# Side-chain swaps in a minibinder against a peptidase C39 domain-containing protein

The target is the peptidase C39 domain-containing protein from Planctomycetes bacterium Pan216.

Target sequence: MGSEEPARVMRHVPQRTKVDCGVAVLAMLADVSYKRAERTLREVSFMPPGLIGDGVTEQNLLLSLVQLTSQWWQLGFGGGTSLAEWERPEDRAAIVVSPNGRTNLHWVAYEKGEIYDPHSDGSCSLVDYERAHWKVKTTLRRDQSKLGEFQLRQMEAFRIF

Starting binder: MDRELERAIIVILAGIPKKDAEKIFNKLEKVKGNEKAMRKIVKEAKKKLEKKAKKNGVDLFKQ

Modelled complex:
């Protein structure tokens, strides 16, 4: 039964503005509408309505992913590697890429060798992705291991208090 | 618990090695219900993670 489940193709969600790529990535990775992703980001950020347009922080995307998916997500840093050189996880990820590691920060989603860029009309293979030479700045990797389950349980214990 | 404190805890647990995260969780649980004590533990752990993030060009706890 294990590997026979049909793989769900992640739905591509385009960005609607120049600064909402993180909203689109959240919608893709959590399998929710753009509207729901936007609403969740406002709820976790304490931002007044309308401030999502300044970009989505790693902190807020992490919090929103955990909340919407009820799964653990692990924060990582790229260490100066390009997306082409990045050690691909087995599970889904959100990735901040930049041409130089400092500016033009852009969120993309990743699953099973495919890059889902909110700026594009659809997904493409990482091998063919035009920005594969951009540097990986930060990542949020879905962690469905026993260790990820442990971390999720610990967070739930804190919320009770 | 203050929502800012809760957010910081989640980010710290997600950003450090899981063995270290377990140790932080255990310290926090020993002082549950005492937000002042929890803030002190979080402040130290947050400072360490912030330093690592800034070394990688990320201002992790900025709104």
């Amino acid at each position: 039964m294990g590997s026979e489940e049909p793989a769900r193709v992640m739905r591509h969600v385009p960005q609607r503005t120049k600064v909402d790529c993180g909203v689109a990535v959240l919608a893709m990775l959590a399998d929710v509408s753009y509207k729901r992703a936007e609403r969740t980001l406002r709820e976790v950020s304490f931002m007044p309505p309308g401030l999502i347009g300044d970009g989505v922080t790693e902190q807020n995307l992490l919090l929103s992913l955990v909340q919407l998916t009820s799964q653990w997500w692990q924060l990582g840093f790229g260490g100066g590697t390009s997306l082409a050189e990045w050690e691909r996880p087995e599970d889904r990820a959100a990735i901040v890429v930049s041409p130089n590691g400092r500016t033009n920060l852009h969120w993309v989603a990743y699953e099973k060798g495919e890059i889902y860029d909110p700026h594009s009309d659809g997904s493409c293979s990482l091998v063919d992705y035009e920005r594969a030479h951009w540097k990986v700045k930060t990542t949020l990797r879905r962690d469905q291991s026993k260790l990820g389950e442990f971390q999720l349980r610990q967070m739930e214990a804190f919320r009770i208090f | 618990m203050d929502r800012e404190l809760e957010r910081a805890i989640i980010v710290i647990l997600a950003g450090i090695p899981k063995k270290d995260a377990e140790k932080i969780f255990n310290k926090l649980e020993k002082v549950k219900g005492n937000e002042k004590a929890m803030r002190k533990i979080v402040k130290e752990a947050k400072k360490k993670l912030e330093k690592k993030a800034k070394k990688n060009g990320v201002d992790l706890f900025k709104q």

All structures here are computed models, and their binding effects are predicted rather than measured.

## Trial 1: A53L and F61M

Relative to the starting binder, A53L with F61M is predicted to strongly disfavor complex formation. Binder Leu53 meets target Phe77 as alanine does, and binder Met61 gains a backbone hydrogen bond to target Gln59. However, binder Val58 leaves target Lys137 and Thr138, suggesting that one or both swaps disturb the binder's C-terminal loop.

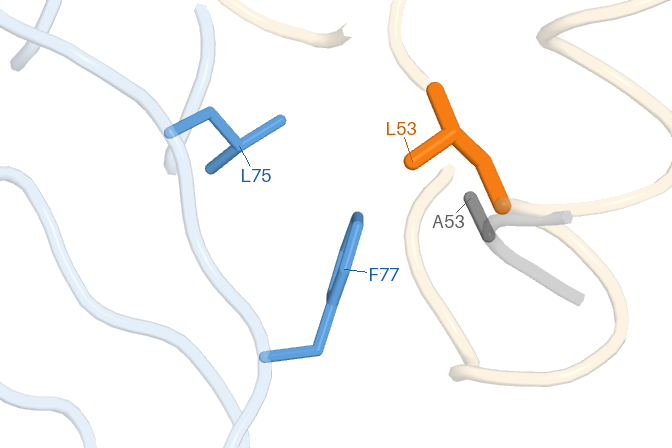
A53L beside target Leu75 and Phe77, with the old side chain gray, the new one orange and target residues blue. Here and below, any dashes link polar atoms that lie close in one sampled model; the text goes by what most predictions agree on, which may be fewer bonds.

## Trial 2: E22S and N56T

E22S with N56T produces much weaker predicted binding. Beforehand, binder Glu22 has no stable partner on the target, while binder Asn56 rests on target Phe77. The variant cannot be placed reliably, so contacts cannot explain the loss.

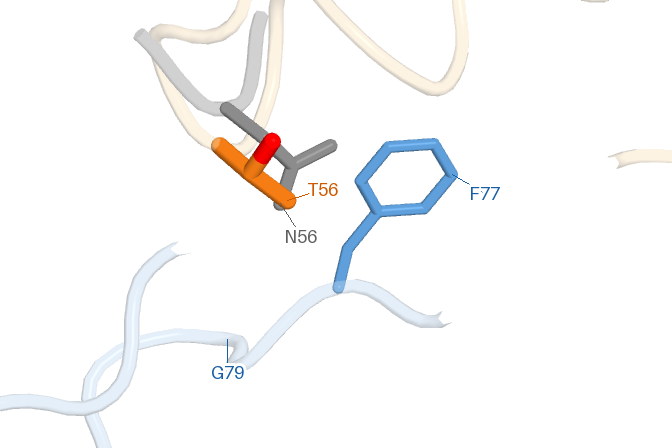
N56T near target Phe77 and Gly79.

## Trial 3: R3K and L28Y

After R3K and L28Y, the binder is expected to bind more loosely. Its Lys3 loses arginine's contact with target Phe46, and its Tyr28 only grazes target Phe161, whereas leucine lies against target Phe158. Losing either aromatic partner could account for the decline.

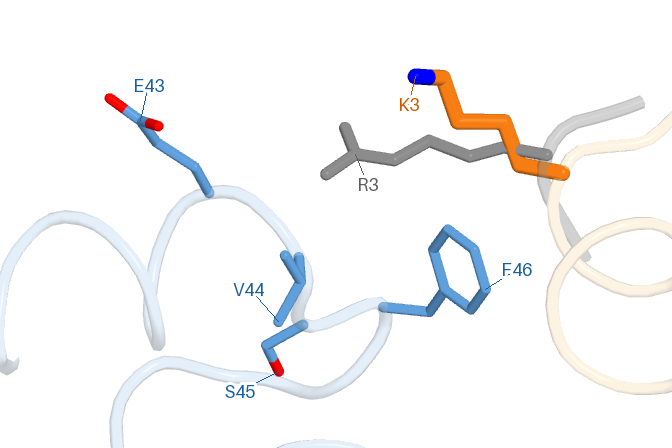
R3K near target Glu43, Val44, Ser45 and Phe46.

## Trial 4: E6N and R7A

Relative to the starting binder, E6N with R7A is predicted to favor complex formation. Binder position 6 trades its salt bridge to target Arg159 for packing against target Phe158. Binder Ala7 drops arginine's hydrogen bonds to target Val44 and Asn60 but still meets Phe46 and Leu63. This largely nonpolar surface may not need those charges. Both swaps enter the parent sequence, the best design so far.

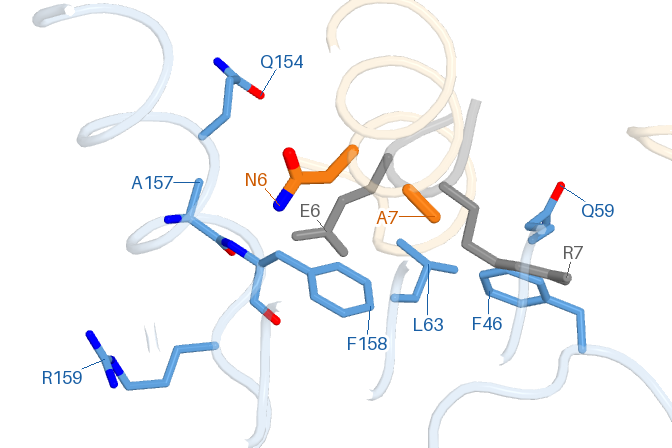
R7A and E6N among target Phe46, Leu63, Phe158 and Arg159.

## Trial 5: N6Y and N56W

N6Y with N56W produces tighter predicted binding. Binder Tyr6 lies against target Met155 and Arg159, in place of Phe158, and hydrogen-bonds to the Met155 backbone. Binder Trp56 keeps target Phe77 and extends over Gly78 and Gly79, where the absence of side chains plausibly suits a flat ring. Either swap may supply the gain, and both carry forward.

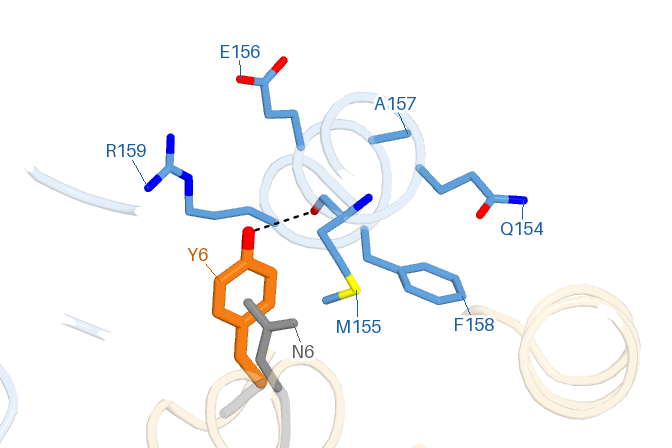
N6Y beside target Met155, Phe158 and Arg159.

## Trial 6: V11L

After V11L, the modelled binder binds far more loosely. Its Val11 fits against target Gln59, Leu62 and Leu63, but leucine misses Leu63. Binder Tyr6 also loses its hydrogen bond, and binder Ala14 leaves target Leu62, suggesting that the longer side chain displaces the first helix.

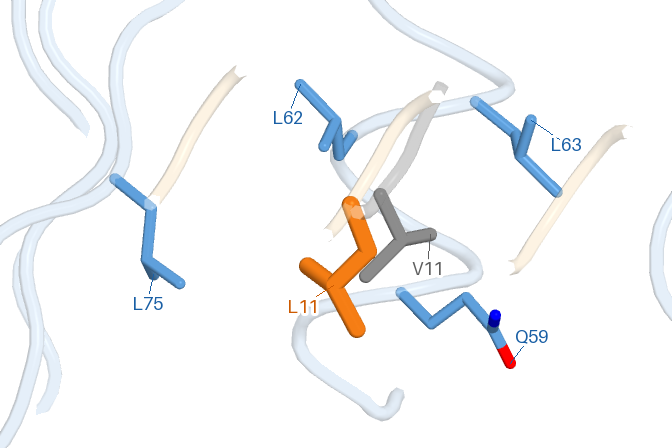
V11L among target Gln59, Leu62, Leu63 and Leu75.

## Trial 7: A21E

Relative to the parent sequence, A21E is predicted to strongly disfavor complex formation. Binder Ala21 only brushes target Gln151, while glutamate hydrogen-bonds to both Gln151 and Gln74. Meanwhile, binder Ile16 and Tyr6 lose their bonds to target Gln74 and Met155, respectively. The new bonds may not repay those losses and the cost of partly burying a charge.

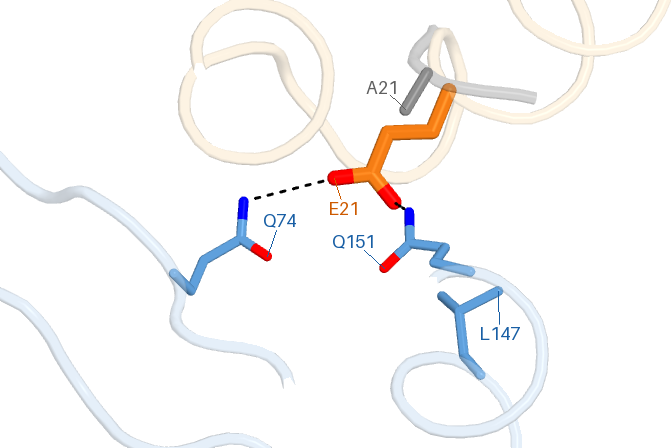
A21E near target Gln74, Leu147 and Gln151.

## Trial 8: R3V and Y6T

R3V with Y6T produces much weaker computed binding. Binder Val3 still meets target Phe46 but cannot reproduce arginine's hydrogen bonds to the target backbone at Glu43 and Ser45. Binder Thr6 touches target Ile160 instead of Met155 and Arg159. These shorter side chains probably lack the necessary reach.

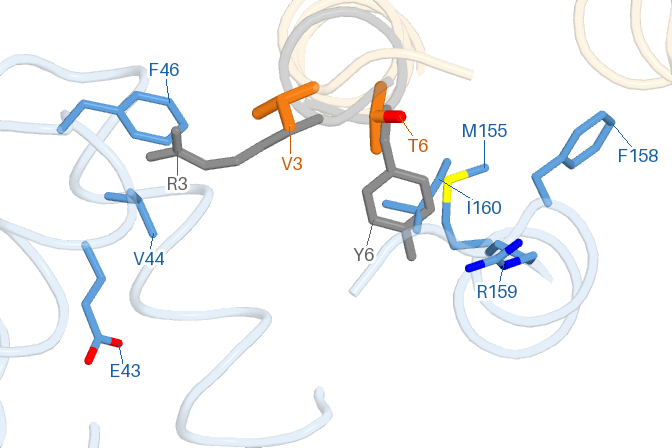
Y6T and R3V with target Glu43, Phe46, Met155, Arg159 and Ile160.

## Trial 9: F25S

After F25S, the binder is expected to bind tighter. Its Phe25 leans on target Gln154 and Phe158, whereas Ser25 hydrogen-bonds to target Gln151 and Gln154. The backbone of binder Ala21 also gains a bond to Gln151. A small polar residue may let the second helix settle against these glutamines. F25S joins the parent sequence.

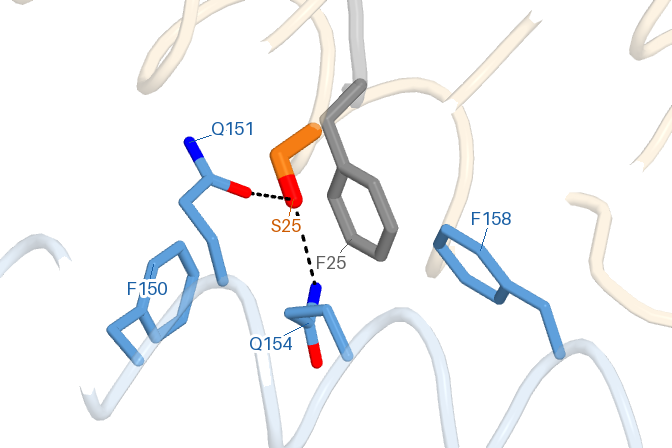
F25S beside target Phe150, Gln151, Gln154 and Phe158.

## Trial 10: R3E and E22Y

Against the parent sequence, R3E with E22Y strongly disfavors the modelled complex. The binder docks differently: its position 3 moves from target Glu43 and Phe46 to Phe77, and its position 22 leaves target Leu147 to skim Phe46. Charge reversal near Glu43 could contribute, but neither swap is tested alone.

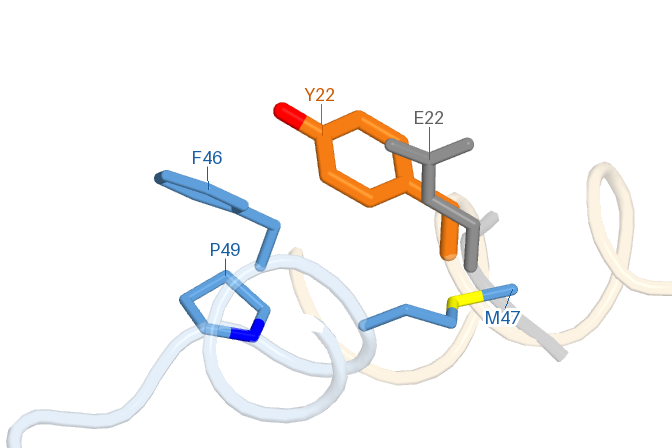
E22Y near target Phe46, Met47 and Pro49, with the old binder laid onto the new pose.

## Trial 11: M1F and K55R

M1F with K55R produces weaker predicted binding. Binder Met1 rests against target Phe158, while the stiffer Phe1 makes only glancing contacts nearby, and binder Tyr6 loses its hydrogen bond. Binder position 55 makes no lasting target contact either way, though an indirect effect remains possible.

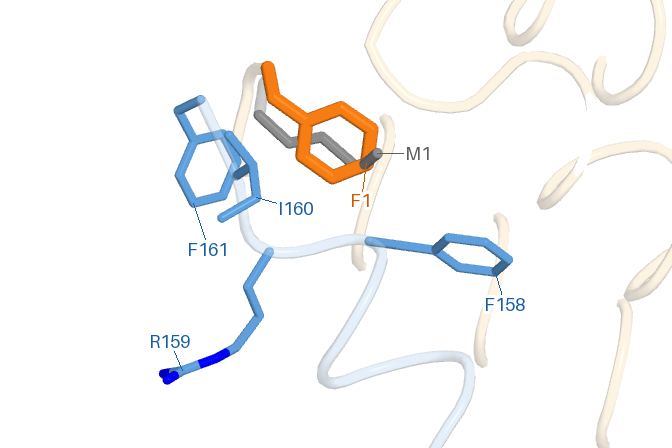
M1F near target Phe158, Arg159 and Phe161.

## Trial 12: A14S and K52Y

After A14S and K52Y, the binder is predicted to bind far more loosely. Its Ser14 stays against target Leu62 and Trp72 but loses the backbone bond to Gln74. Its Tyr52 meets target Phe77 as lysine does, while its C-terminal loop loses bonds to target Lys137 and Gln59. A hydroxyl in a nonpolar site, a displaced loop, or both could be responsible.

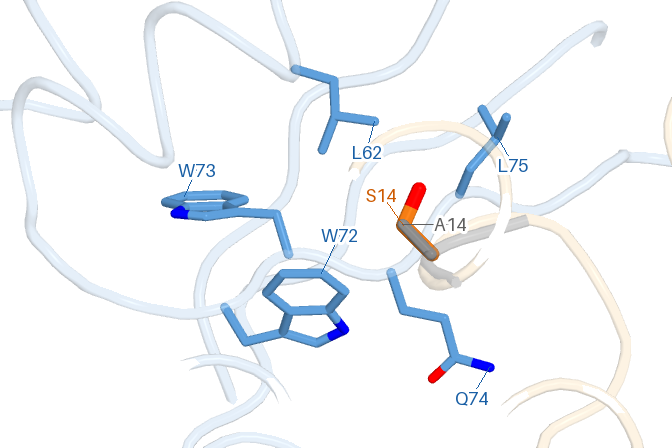
A14S beside target Leu62, Trp72, Gln74 and Leu75.

## Trial 13: S25N and W56A

Relative to the parent sequence, S25N with W56A is predicted to disfavor complex formation. Binder Asn25 bonds to target Gln151 but no longer Gln154, and binder Ala56 reaches target Phe77 but not Gly79. Each surrenders part of an earlier contact gain, so either could matter.

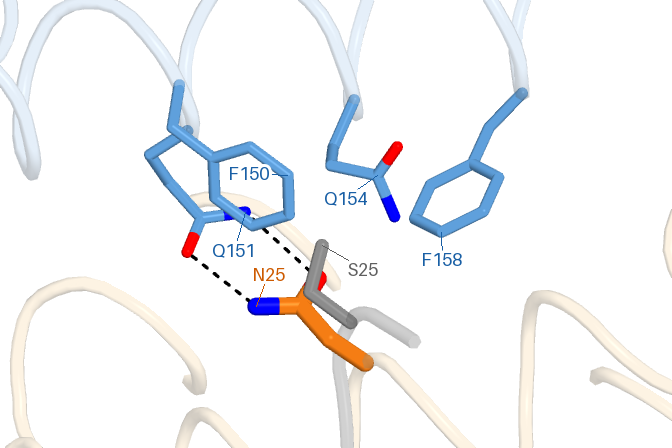
S25N near target Gln151 and Gln154.

## Trial 14: R3I and A14Q

R3I with A14Q produces much weaker computed binding, and the variant's placement is uncertain. In the parent sequence, binder Arg3 bonds to target Glu43, and binder Ala14 sits backbone to backbone with target Leu75. Isoleucine's side chain cannot hydrogen-bond, and glutamine may be too large for so close an approach.

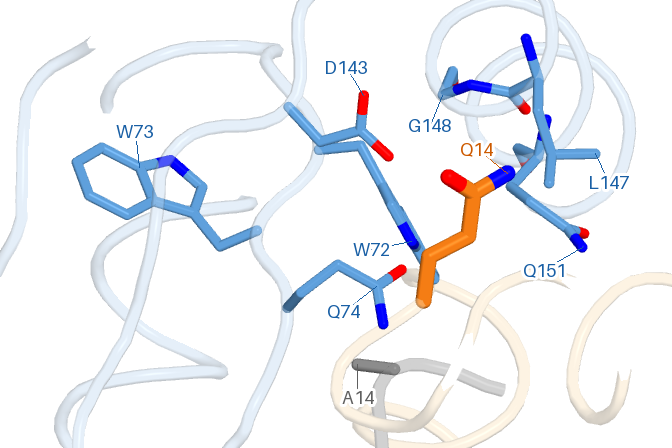
A14Q near target Trp72, Gln74 and Leu147, with the variant laid onto the earlier design's pose.

## Trial 15: V11A

After V11A, the binder is expected to bind far more loosely. Its Ala11 loses target Leu63 and only skims Gln59, Leu62 and Leu75, while its Ile10 leaves target Trp72. Since leucine also fares badly here, the site appears to select for valine's size and branched shape.

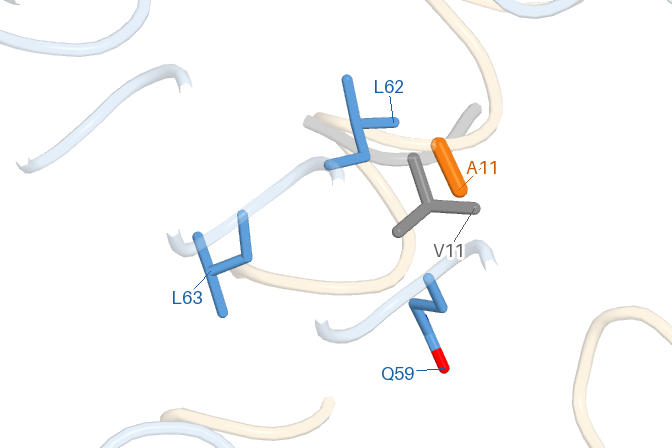
V11A beside target Gln59, Leu62 and Leu63.

## Trial 16: I9V and I10R

Relative to the parent sequence, I9V with I10R is predicted to strongly disfavor complex formation. Beforehand, binder Ile9 touches target Met155, and binder Ile10 nestles among target Leu63, Trp72 and Met155. Burying arginine there would probably be costly, but the variant yields no dependable complex to inspect.

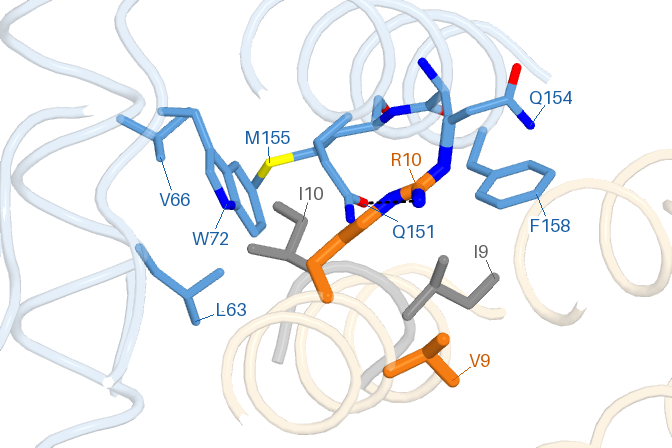
I10R and I9V among target Leu63, Val66, Trp72 and Met155.

## Trial 17: L13A

L13A produces weaker predicted binding. Binder Ala13 still touches target Trp72, but presumably covers less of the ring than leucine does. Binder Ser25 also loses its bonds to target Gln154, so the effect may spread to the second helix.

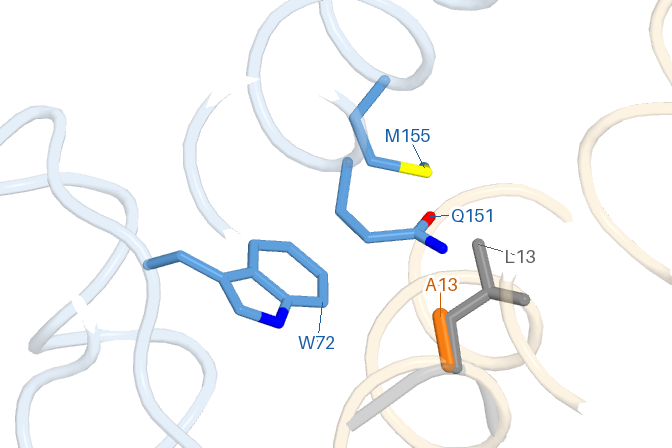
L13A near target Trp72, Gln151 and Met155.

## Trial 18: K18S

After K18S, the binder is expected to bind about as before. Its Ser18 replaces lysine's salt bridge to target Asp143, and packing against target Gln74 and Leu147, with a hydrogen bond to Gln74. The bridge appears replaceable, but the parent sequence keeps Lys18.

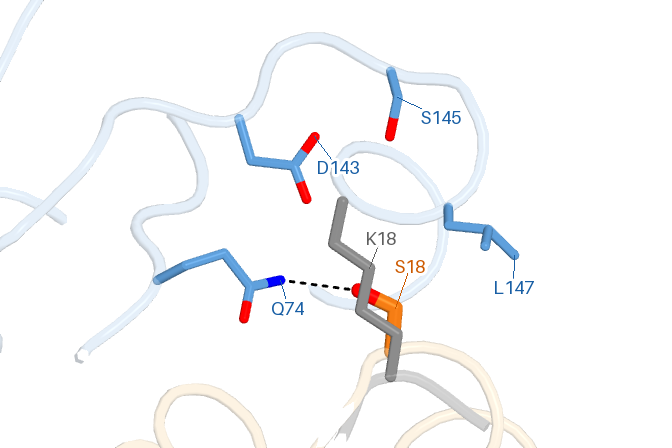
K18S near target Gln74, Asp143 and Leu147.

## The best design

The best design comes from trial 9. It carries E6Y, R7A, F25S and N56W, and is predicted to bind far more tightly than the starting binder.

Final sequence: MDRELYAAIIVILAGIPKKDAEKISNKLEKVKGNEKAMRKIVKEAKKKLEKKAKKWGVDLFKQ

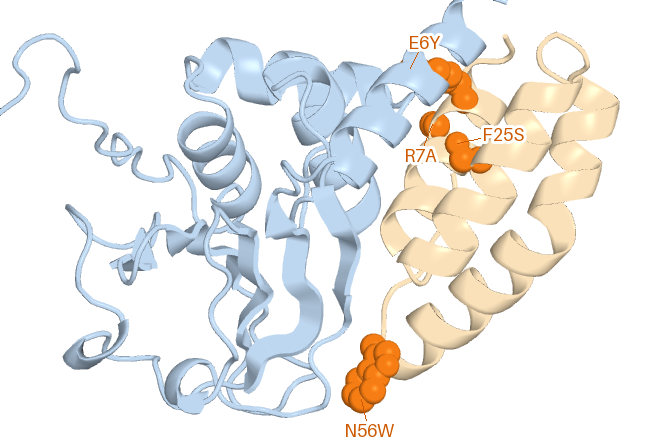
The final complex, with the target pale blue, the binder pale orange and side chains that differ from the start as orange spheres.

## What the predictions favor

The predictions favor a closely fitted nonpolar face on the binder's first helix, with Ile10, Val11, Leu13 and Ala14 against target Leu62, Leu63, Trp72 and Met155. Size matters at binder position 11, where both a larger and a smaller residue do much worse.

Around this core, they favor a small hydrogen-bonding serine at binder position 25, facing target Gln151 and Gln154. Paired swaps give less direct support for binder Arg3 by target Glu43 and Phe46, a compact binder Ala7, and aromatic rings at binder positions 6 and 56, against target Met155 and Phe77 respectively. Binder position 18 accepts lysine or serine.

The predictions argue against glutamate at binder position 21 and, less certainly, against charged or polar side chains at 10 and 14. They also caution against adding a hydrogen bond at the expense of the surrounding fit.